# An antibody Fv against a phage helix-turn-helix regulator

The binder covered two helical stretches and their adjoining loops on a helix-turn-helix transcriptional regulator from unclassified Caudoviricetes. This surface combined small hydrophobic side chains with arginines and acidic residues.

Target sequence: MPKVTLTESDRMRERLATVIRVEMARQGTTTAKVAEKMDISRGALHYKVQDPGKLTVRELGQVVRMLHIPKEDLMEAIYGR

Starting Fv: VH: EVKLEESGGGLVQPGGSMKLSCVASRFGDILALMNWVRQSPEKGLEWVAQIWNEQLDYATHYAESVKGRFTISRDDSKSSVYLQMNNLRAEDTGIYYCTGGKDWNWGQGTLVTVSA VL: DIVMTQAAPSVPVTPGESVSISCRSSKSFAELSFLSGPYWFLQRPGQSPQLLIYRTSNRASGVPDRFSGSGSGTAFTLRISRVEAEDVGVYYCMQETITSLTFGAGTKLELK

Predicted starting complex, target first:
Amino acid sequence: MPKVTLTESDRMRERLATVIRVEMARQGTTTAKVAEKMDISRGALHYKVQDPGKLTVRELGQVVRMLHIPKEDLMEAIYGR
Amino acid sequence: EVKLEESGGGLVQPGGSMKLSCVASRFGDILALMNWVRQSPEKGLEWVAQIWNEQLDYATHYAESVKGRFTISRDDSKSSVYLQMNNLRAEDTGIYYCTGGKDWNWGQGTLVTVSA
Amino acid sequence: DIVMTQAAPSVPVTPGESVSISCRSSKSFAELSFLSGPYWFLQRPGQSPQLLIYRTSNRASGVPDRFSGSGSGTAFTLRISRVEAEDVGVYYCMQETITSLTFGAGTKLELK
Repeated sequence: MPKVTLTESDRMRERLATVIRVEMARQGTTTAKVAEKMDISRGALHYKVQDPGKLTVRELGQVVRMLHIPKEDLMEAIYGR
Repeated sequence: EVKLEESGGGLVQPGGSMKLSCVASRFGDILALMNWVRQSPEKGLEWVAQIWNEQLDYATHYAESVKGRFTISRDDSKSSVYLQMNNLRAEDTGIYYCTGGKDWNWGQGTLVTVSA
Repeated sequence: DIVMTQAAPSVPVTPGESVSISCRSSKSFAELSFLSGPYWFLQRPGQSPQLLIYRTSNRASGVPDRFSGSGSGTAFTLRISRVEAEDVGVYYCMQETITSLTFGAGTKLELK
């Protein structure tokens, strides 16, 4: 299988997706429950969690607040450290 | 509010097999990231295995001491997590807890004794 | 691979005193990314462990405010002010990563 070299933007989005998915998993919440609170379909949120570059700034803010993502985790996802 | 109940422990000979179960007693919530943790007087609390939920594609990970011998699995429709233990050794003896999720609830534990 | 070290295997206390229990990680939590700080559990005699502190300093629901967590980097502390008899038990720190959990060996709190 070919390996794809990831850009920094790709790595940032992967880290952010991981932070979101880990926190959803820790809380035992579902994509359906989160999508309902955001007033979007479950399928739309699934795609946005897989690629957070598809989240609007407003949607990212909703996710971060709803899941209580720690500031340190969010900052590390964005900056990479 | 969520209550976890482990079962399936007992006495087994070295080299034997055993399957543990953990059931969440509340409906409505999907089990989160779940772990098996065991406890013995000699080692205290020792993580054994974890299983993530749908959010991380049900990924599993194992302590090195059990890798290749133990298999964690889940059935979300039954709010259950399982631990299949094969080729058991004396050092696997202990109380096995399931734990995890947002609140890190722990069950009462189920005793596994591996003795000739 | 992470090692969580609780150097004191036991700590004797007099009721009403304050006590601190230490935990050190072999790796900085910043290096572990996405998992800020350790968890602290109490196991009272004959009981299952219970969560006290998550992510370094956050008290779990129902935990009295005389329990507090602090620390950064590799060094972490659980502080118990005004120790009560019901606080007797073994205190474990634990680090979670995406692929593993690691417990310290525990520190037994004993009343004099």

All structures and outcomes here were computed, and none was measured. Binder residues carry H: (heavy) or L: (light), target residues have no prefix, and numbering is sequential along each chain. Each mutant was made from the incumbent, the best design up to that point.

## L:Glu96 to Asp

L:Glu96 in CDR-L3 formed a salt bridge with Arg26. With Asp, the binder was predicted to grip the target worse. No reliable pose emerged, though the shorter side chain may have struggled to reach the arginine.

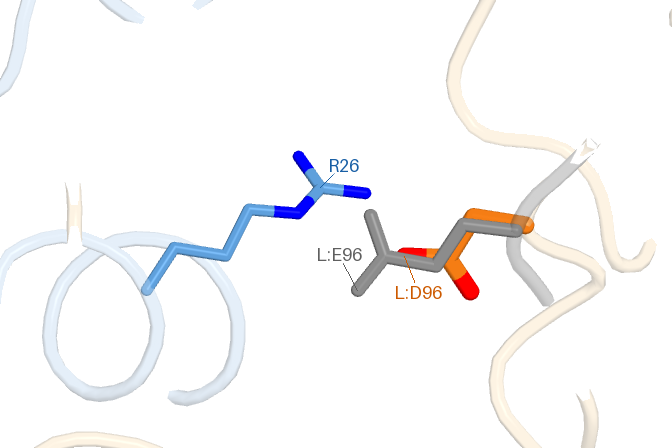
L:Glu96 to Asp near Arg26, overlaid on the incumbent's pose, with the old side chain gray, the new one orange and the target blue. Throughout, dashed lines are the polar contacts of just the one model drawn; only those that persist from model to model count as bonds in the text.

## L:Leu35 to Glu, L:Ser36 to Tyr, L:Arg55 to Ala

In CDR-L1, L:Leu35 grazed Arg26 and Asp73, and L:Ser36 hydrogen-bonded to Asp73. L:Arg55 in CDR-L2 paired with Glu23 and rested on Pro70. This mutant was expected to bind more weakly than the incumbent. Its placement was uncertain, but losing a salt bridge and adding an acid near Asp73 were plausible costs.

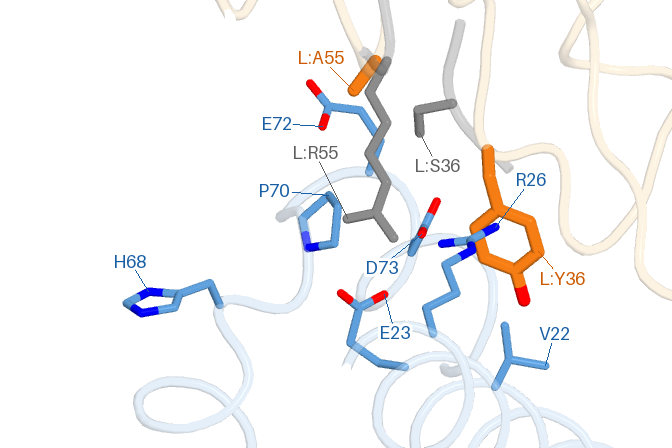
L:Ser36 to Tyr and L:Arg55 to Ala on the incumbent's pose, near Glu23, Pro70 and Asp73.

## H:Gln55 to Trp, H:Leu56 to Asp, L:Leu35 to Lys

In CDR-H2, H:Gln55 touched Met24 and Ala25 and made a backbone hydrogen bond to Arg21, while H:Leu56 lay against Arg21 and Val22. L:Leu35 brushed Arg26 and Asp73. The substitutions made predicted binding weaker. Without a dependable pose, the effects of added bulk and charge could not be separated.

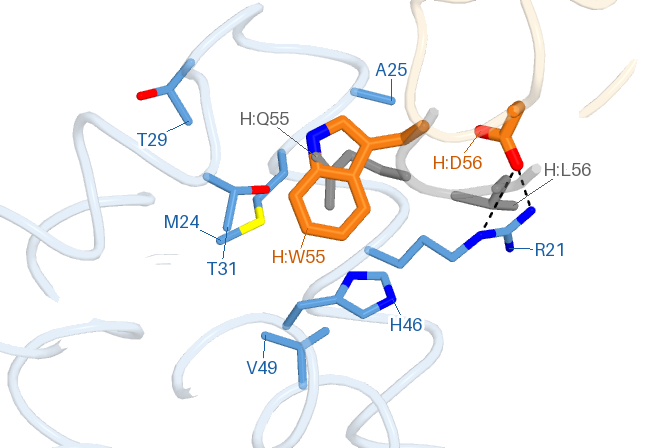
H:Gln55 to Trp and H:Leu56 to Asp near Arg21, Met24 and Ala25.

## L:Leu35 to Tyr

L:Leu35 only skimmed Arg26 and Asp73. With Tyr, the modelled grip was about the same, and the incumbent stayed. The ring just reached Asp73. H:Ile30 gained contact with Gly28 and H:Leu33 with Arg26, perhaps offsetting the lost bond from H:Gln55 to Arg21.

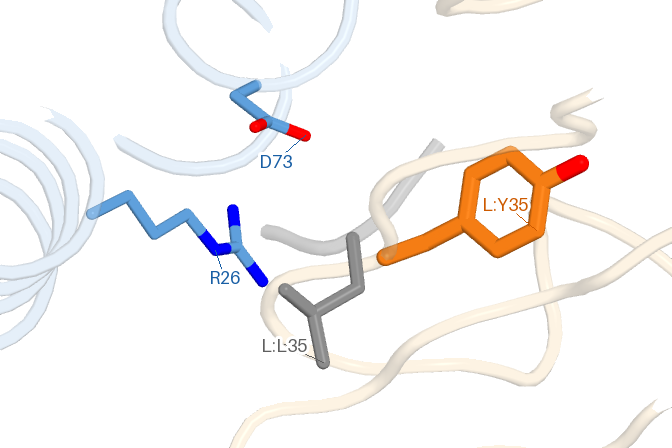
L:Leu35 to Tyr beside Arg26 and Asp73.

## H:Leu56 to Gly, L:Phe34 to Pro, L:Leu35 to Phe

H:Leu56 covered Arg21 and Val22, and L:Leu35 made glancing contacts. L:Phe34 in CDR-L1 nestled among Arg15, Thr18, Val19 and Ala77, its backbone bonding to Glu76. Weaker binding was expected of this mutant. No trustworthy pose was found; proline lacks both an aromatic ring and a backbone NH, which may have contributed.

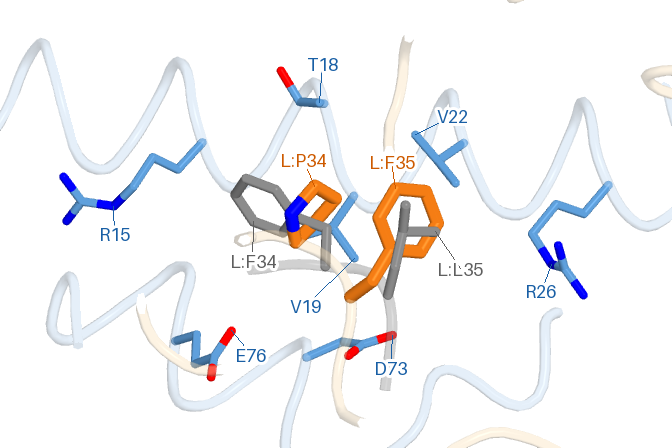
L:Phe34 to Pro and L:Leu35 to Phe near Arg15, Val19 and Glu76.

## H:Asn53 to Asp, L:Phe29 to Arg, L:Gly37 to Gln

H:Asn53 in CDR-H2 touched Ala25, while the two CDR-L1 residues had no lasting target contact. Together the substitutions made predicted binding much stronger, and all were carried forward.

L:Arg29 formed salt bridges with Asp73 and Glu76, H:Asp53 stayed on Ala25, and L:Gln37 grazed Arg26. L:Leu35 settled onto Thr18 and Val19 and H:Leu33 onto Arg26, while L:Ile98 left Val22. Matching a positive charge to the acidic helix was the likeliest benefit, although no substitution was tested alone.

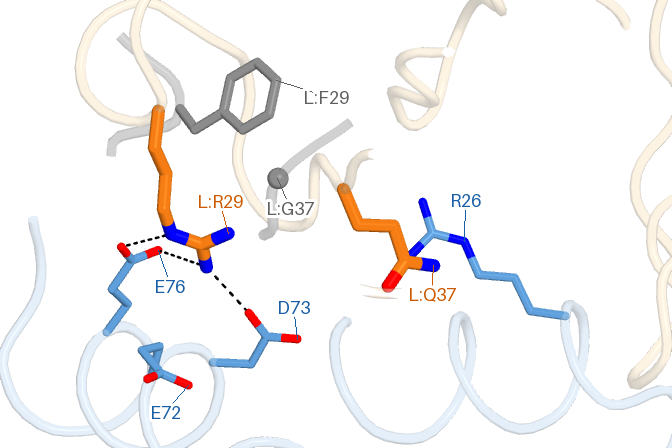
L:Phe29 to Arg and L:Gly37 to Gln with Arg26, Asp73 and Glu76.

## L:Arg29 to Gln, L:Leu32 to Ile, L:Phe34 to Lys

L:Arg29 bridged the two acids, L:Leu32 had no stable partner, and L:Phe34 contacted Arg15, Val19, Glu76 and Ala77. With these substitutions, the binder was predicted to grip worse. Neither L:Gln29 nor L:Ile32 engaged the target, and L:Lys34 held only Glu76. H:Gln55 traded packing for a bond to the Thr29 backbone, and L:Leu35 left Thr18. The lost salt bridges and aromatic packing probably explained the decline.

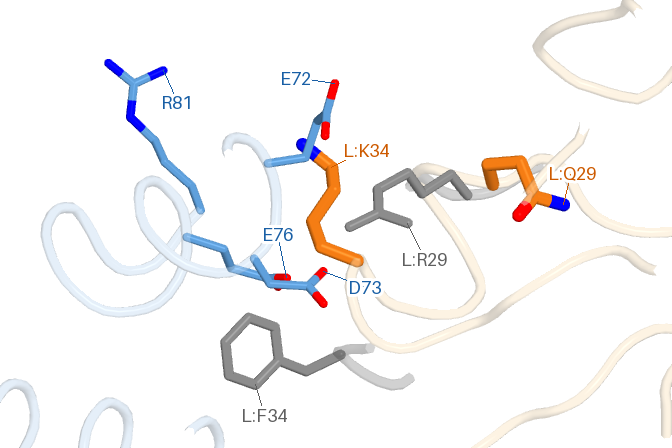
L:Phe34 to Lys and L:Arg29 to Gln near Asp73 and Glu76, with the incumbent overlaid on the mutant's pose.

## H:Leu33 to Ile

H:Leu33 in CDR-H1 shared a backbone-to-backbone hydrogen bond with Ala25 and leaned on Arg26. The Ile mutant was expected to bind far more weakly than the incumbent. It could not be placed reliably. Branching at the beta carbon may have crowded the bonded backbone.

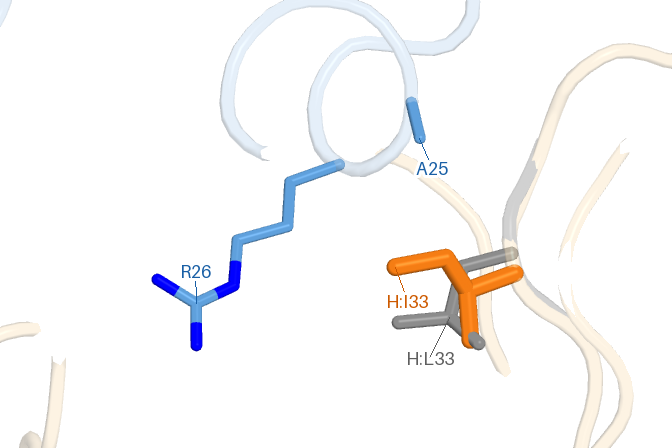
H:Leu33 to Ile beside Ala25 and Arg26.

## H:Leu33 to Val

The same leucine, with its contacts to Ala25 and Arg26, was shortened to Val. This made computed binding weaker. Both contacts survived, and H:Gln55 gained a bond to the Thr29 backbone, so the contacts did not explain the loss. Val is also beta-branched, and its smaller size may have made it less disruptive than Ile.

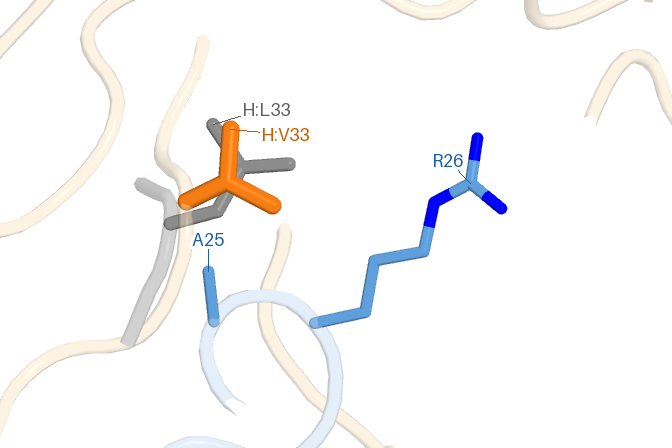
H:Leu33 to Val beside Ala25 and Arg26.

## L:Leu32 to Phe, L:Ser33 to Leu, L:Arg55 to Thr

The two CDR-L1 residues lacked persistent contacts, whereas L:Arg55 engaged Glu23 and Pro70. With these substitutions, the predicted grip was far worse, and no convincing pose emerged. Removing the Glu23 salt bridge was again a suspect, though the bulkier loop could also have mattered.

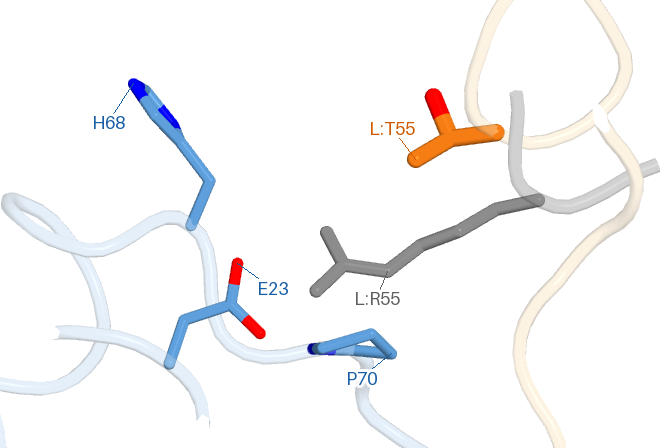
L:Arg55 to Thr near Glu23, His68 and Pro70.

## H:Ile30 to Ser, H:Asp53 to Glu, H:Leu56 to Gly

H:Ile30 in CDR-H1 touched Thr30, H:Asp53 touched Ala25, and H:Leu56 covered Arg21 and Val22. This mutant was expected to bind far more weakly. Its pose was unresolved, so lost packing and a floppier CDR-H2 remained only possible causes.

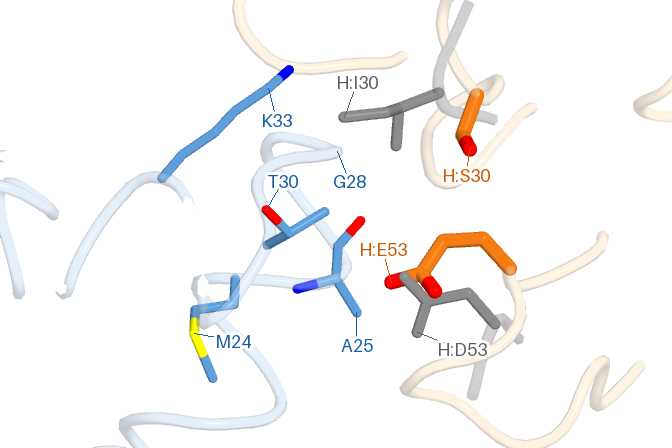
H:Ile30 to Ser and H:Asp53 to Glu near Ala25, Gly28 and Thr30.

## H:Leu56 to Asn

H:Leu56 lay against Arg21 and Val22. Asn made predicted binding stronger and joined the incumbent. It hydrogen-bonded to Arg21, while H:Gln55 gave up packing against Arg21 and Met24 and bonded to Thr31. H:Leu33 lost its Arg26 contact. This edge of the site apparently rewarded hydrogen bonds over hydrophobic packing.

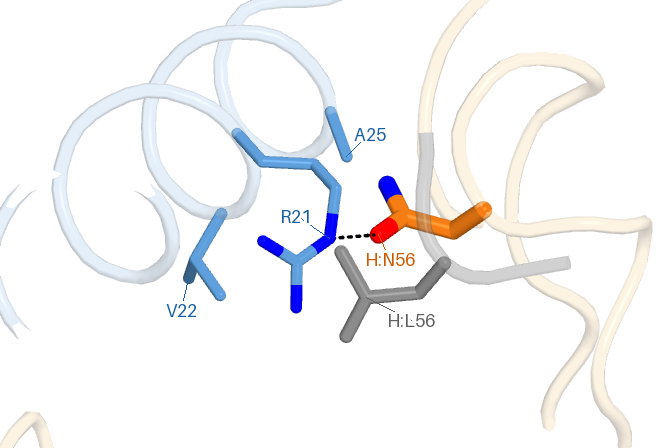
H:Leu56 to Asn with Arg21, Val22 and Ala25.

## H:Gln55 to Asn, L:Phe34 to Leu, L:Glu96 to Leu

H:Gln55 bonded to Thr31, L:Phe34 contacted Arg15, Val19 and Glu76, and L:Glu96 paired with Arg26. With all three replaced, the modelled grip was far worse. H:Asn55 kept a Thr31 bond, but L:Leu34 made no lasting contact and L:Leu35 left Thr18. L:Leu96 touched Arg26 without a charge to pair with it. The light-chain losses seemed the likelier cause.

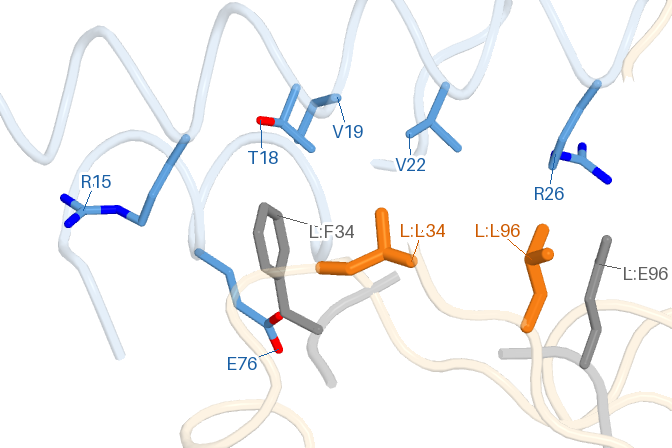
L:Phe34 to Leu and L:Glu96 to Leu near Arg15, Val19, Arg26 and Glu76.

## H:Ala32 to Gly, H:Trp52 to Tyr, H:Gln55 to Asn

H:Ala32 in CDR-H1 skimmed Ala25 through Gly28. In CDR-H2, H:Trp52 covered Val22 and Ala25, and H:Gln55 bonded to Thr31. This mutant was expected to bind more tightly and became the incumbent. H:Tyr52 kept the same partners, H:Asn55 retained a Thr31 bond, and H:Gly32 brushed Ala25 and Gly28. No new contact explained the gain, though smaller residues may have fitted the helix end more easily.

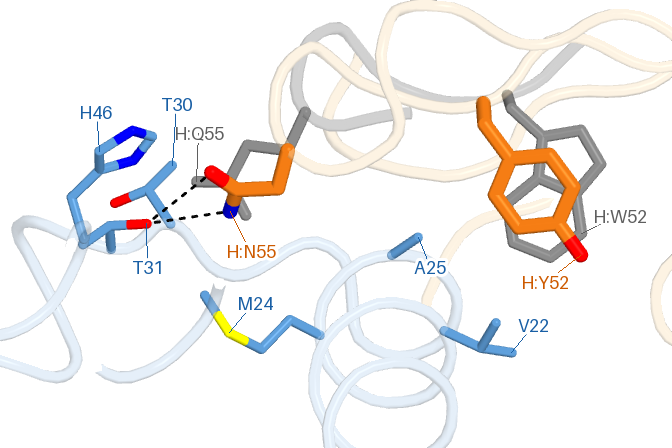
H:Gln55 to Asn and H:Trp52 to Tyr near Val22, Ala25 and Thr31.

## H:Asn55 to Gln, H:Asn56 to Leu, L:Gln37 to Gly

H:Asn55 bonded to Thr31 and H:Asn56 to the Arg21 backbone, while L:Gln37 grazed Arg26. Restoring the starting residues made predicted binding weaker. The heavy-chain pair resumed their original contacts, and L:Gly37 had no stable partner. CDR-L1 gained contacts with Asp73, Glu76 and Arg81, but L:Leu35 left Thr18, Val19 and Val22. That loss and the missing asparagine bonds may both have counted.

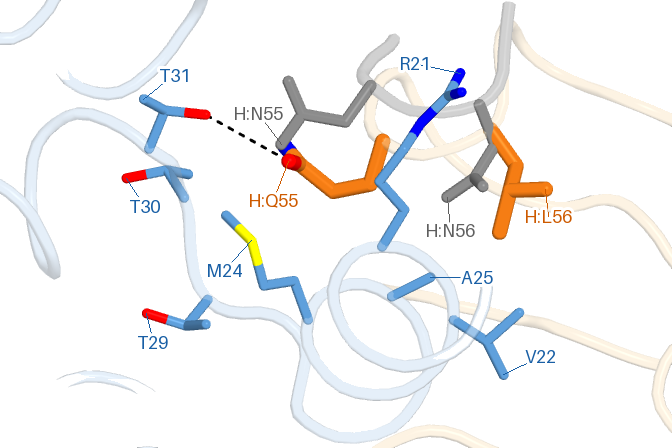
H:Asn55 to Gln and H:Asn56 to Leu near Arg21, Val22 and Thr31.

## H:Ile30 to Gly

H:Ile30 had no persistent target contact in this incumbent. With Gly, the predicted grip was about the same, and the substitution was not kept. A backbone-to-backbone bond to Gly28 appeared, perhaps offset by greater loop flexibility.

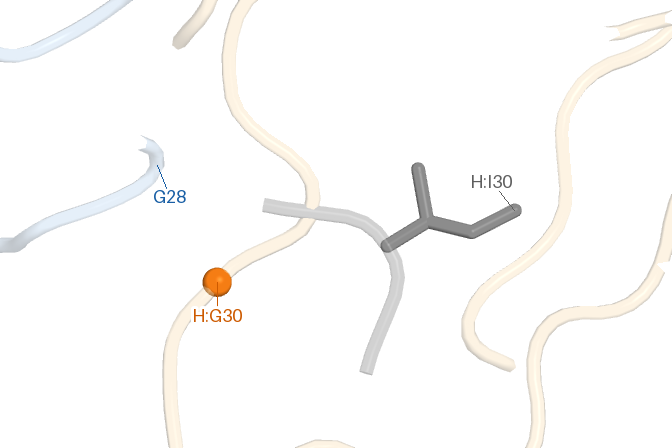
H:Ile30 to Gly beside Gly28, with the incumbent overlaid on the mutant's pose.

## L:Ala30 to Ser

L:Ala30 in CDR-L1 just reached Arg81. The Ser mutant was expected to bind about as tightly as the incumbent, which stayed. Serine found no steady partner, suggesting that this small change lay outside the working interface.

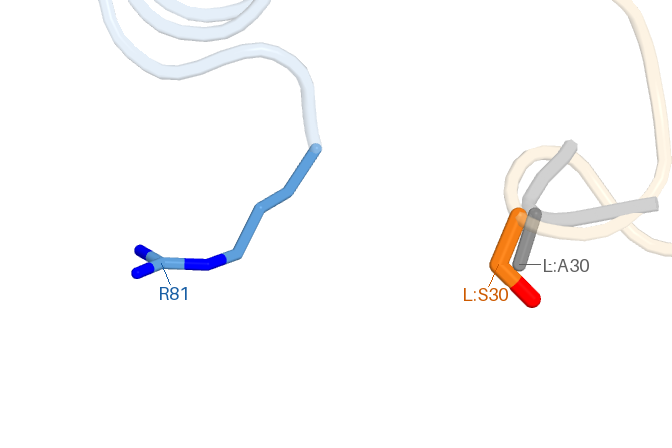
L:Ala30 to Ser beside Arg81.

## The final design and the target's preferences

The best design came from the H:Ala32 to Gly, H:Trp52 to Tyr and H:Gln55 to Asn mutant, which also carried H:Asp53, H:Asn56, L:Arg29 and L:Gln37. It was predicted to bind far better than the start, with moderate confidence in the modelled interface.

Final Fv: VH: EVKLEESGGGLVQPGGSMKLSCVASRFGDILGLMNWVRQSPEKGLEWVAQIYDENNDYATHYAESVKGRFTISRDDSKSSVYLQMNNLRAEDTGIYYCTGGKDWNWGQGTLVTVSA VL: DIVMTQAAPSVPVTPGESVSISCRSSKSRAELSFLSQPYWFLQRPGQSPQLLIYRTSNRASGVPDRFSGSGSGTAFTLRISRVEAEDVGVYYCMQETITSLTFGAGTKLELK

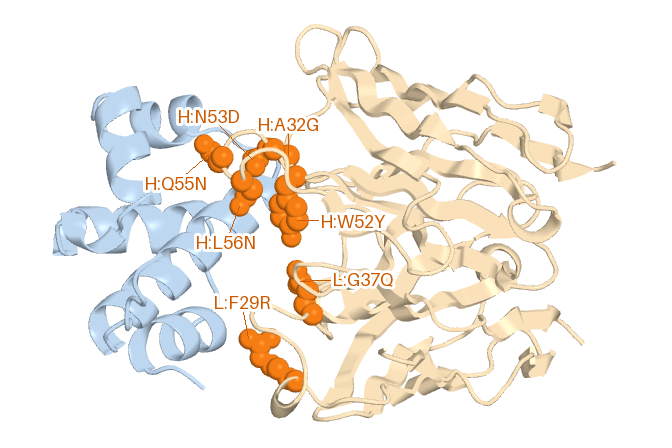
The final complex, with the target pale blue, the binder pale orange and side chains differing from the start as orange spheres.

The predictions favored complementary charges on the light chain: L:Arg29 against Asp73 and Glu76, L:Arg55 against Glu23, and L:Glu96 against Arg26. They also favored aromatic L:Phe34 by Arg15 and Val19, with L:Leu35 packing alongside, although Tyr was tolerated there in the starting design. The evidence for L:Arg29, L:Phe34 and L:Arg55 came only from combined substitutions.

On the heavy chain, they favored H:Leu33 with its backbone bonded to Ala25, aromatic H:Tyr52 over Val22 and Ala25, and short amides at H:55 and H:56 bonding to Thr31 and Arg21. They disfavored beta-branching at H:33, a shorter acid at L:96, and combinations that removed a light-chain salt bridge or the L:Phe34 ring.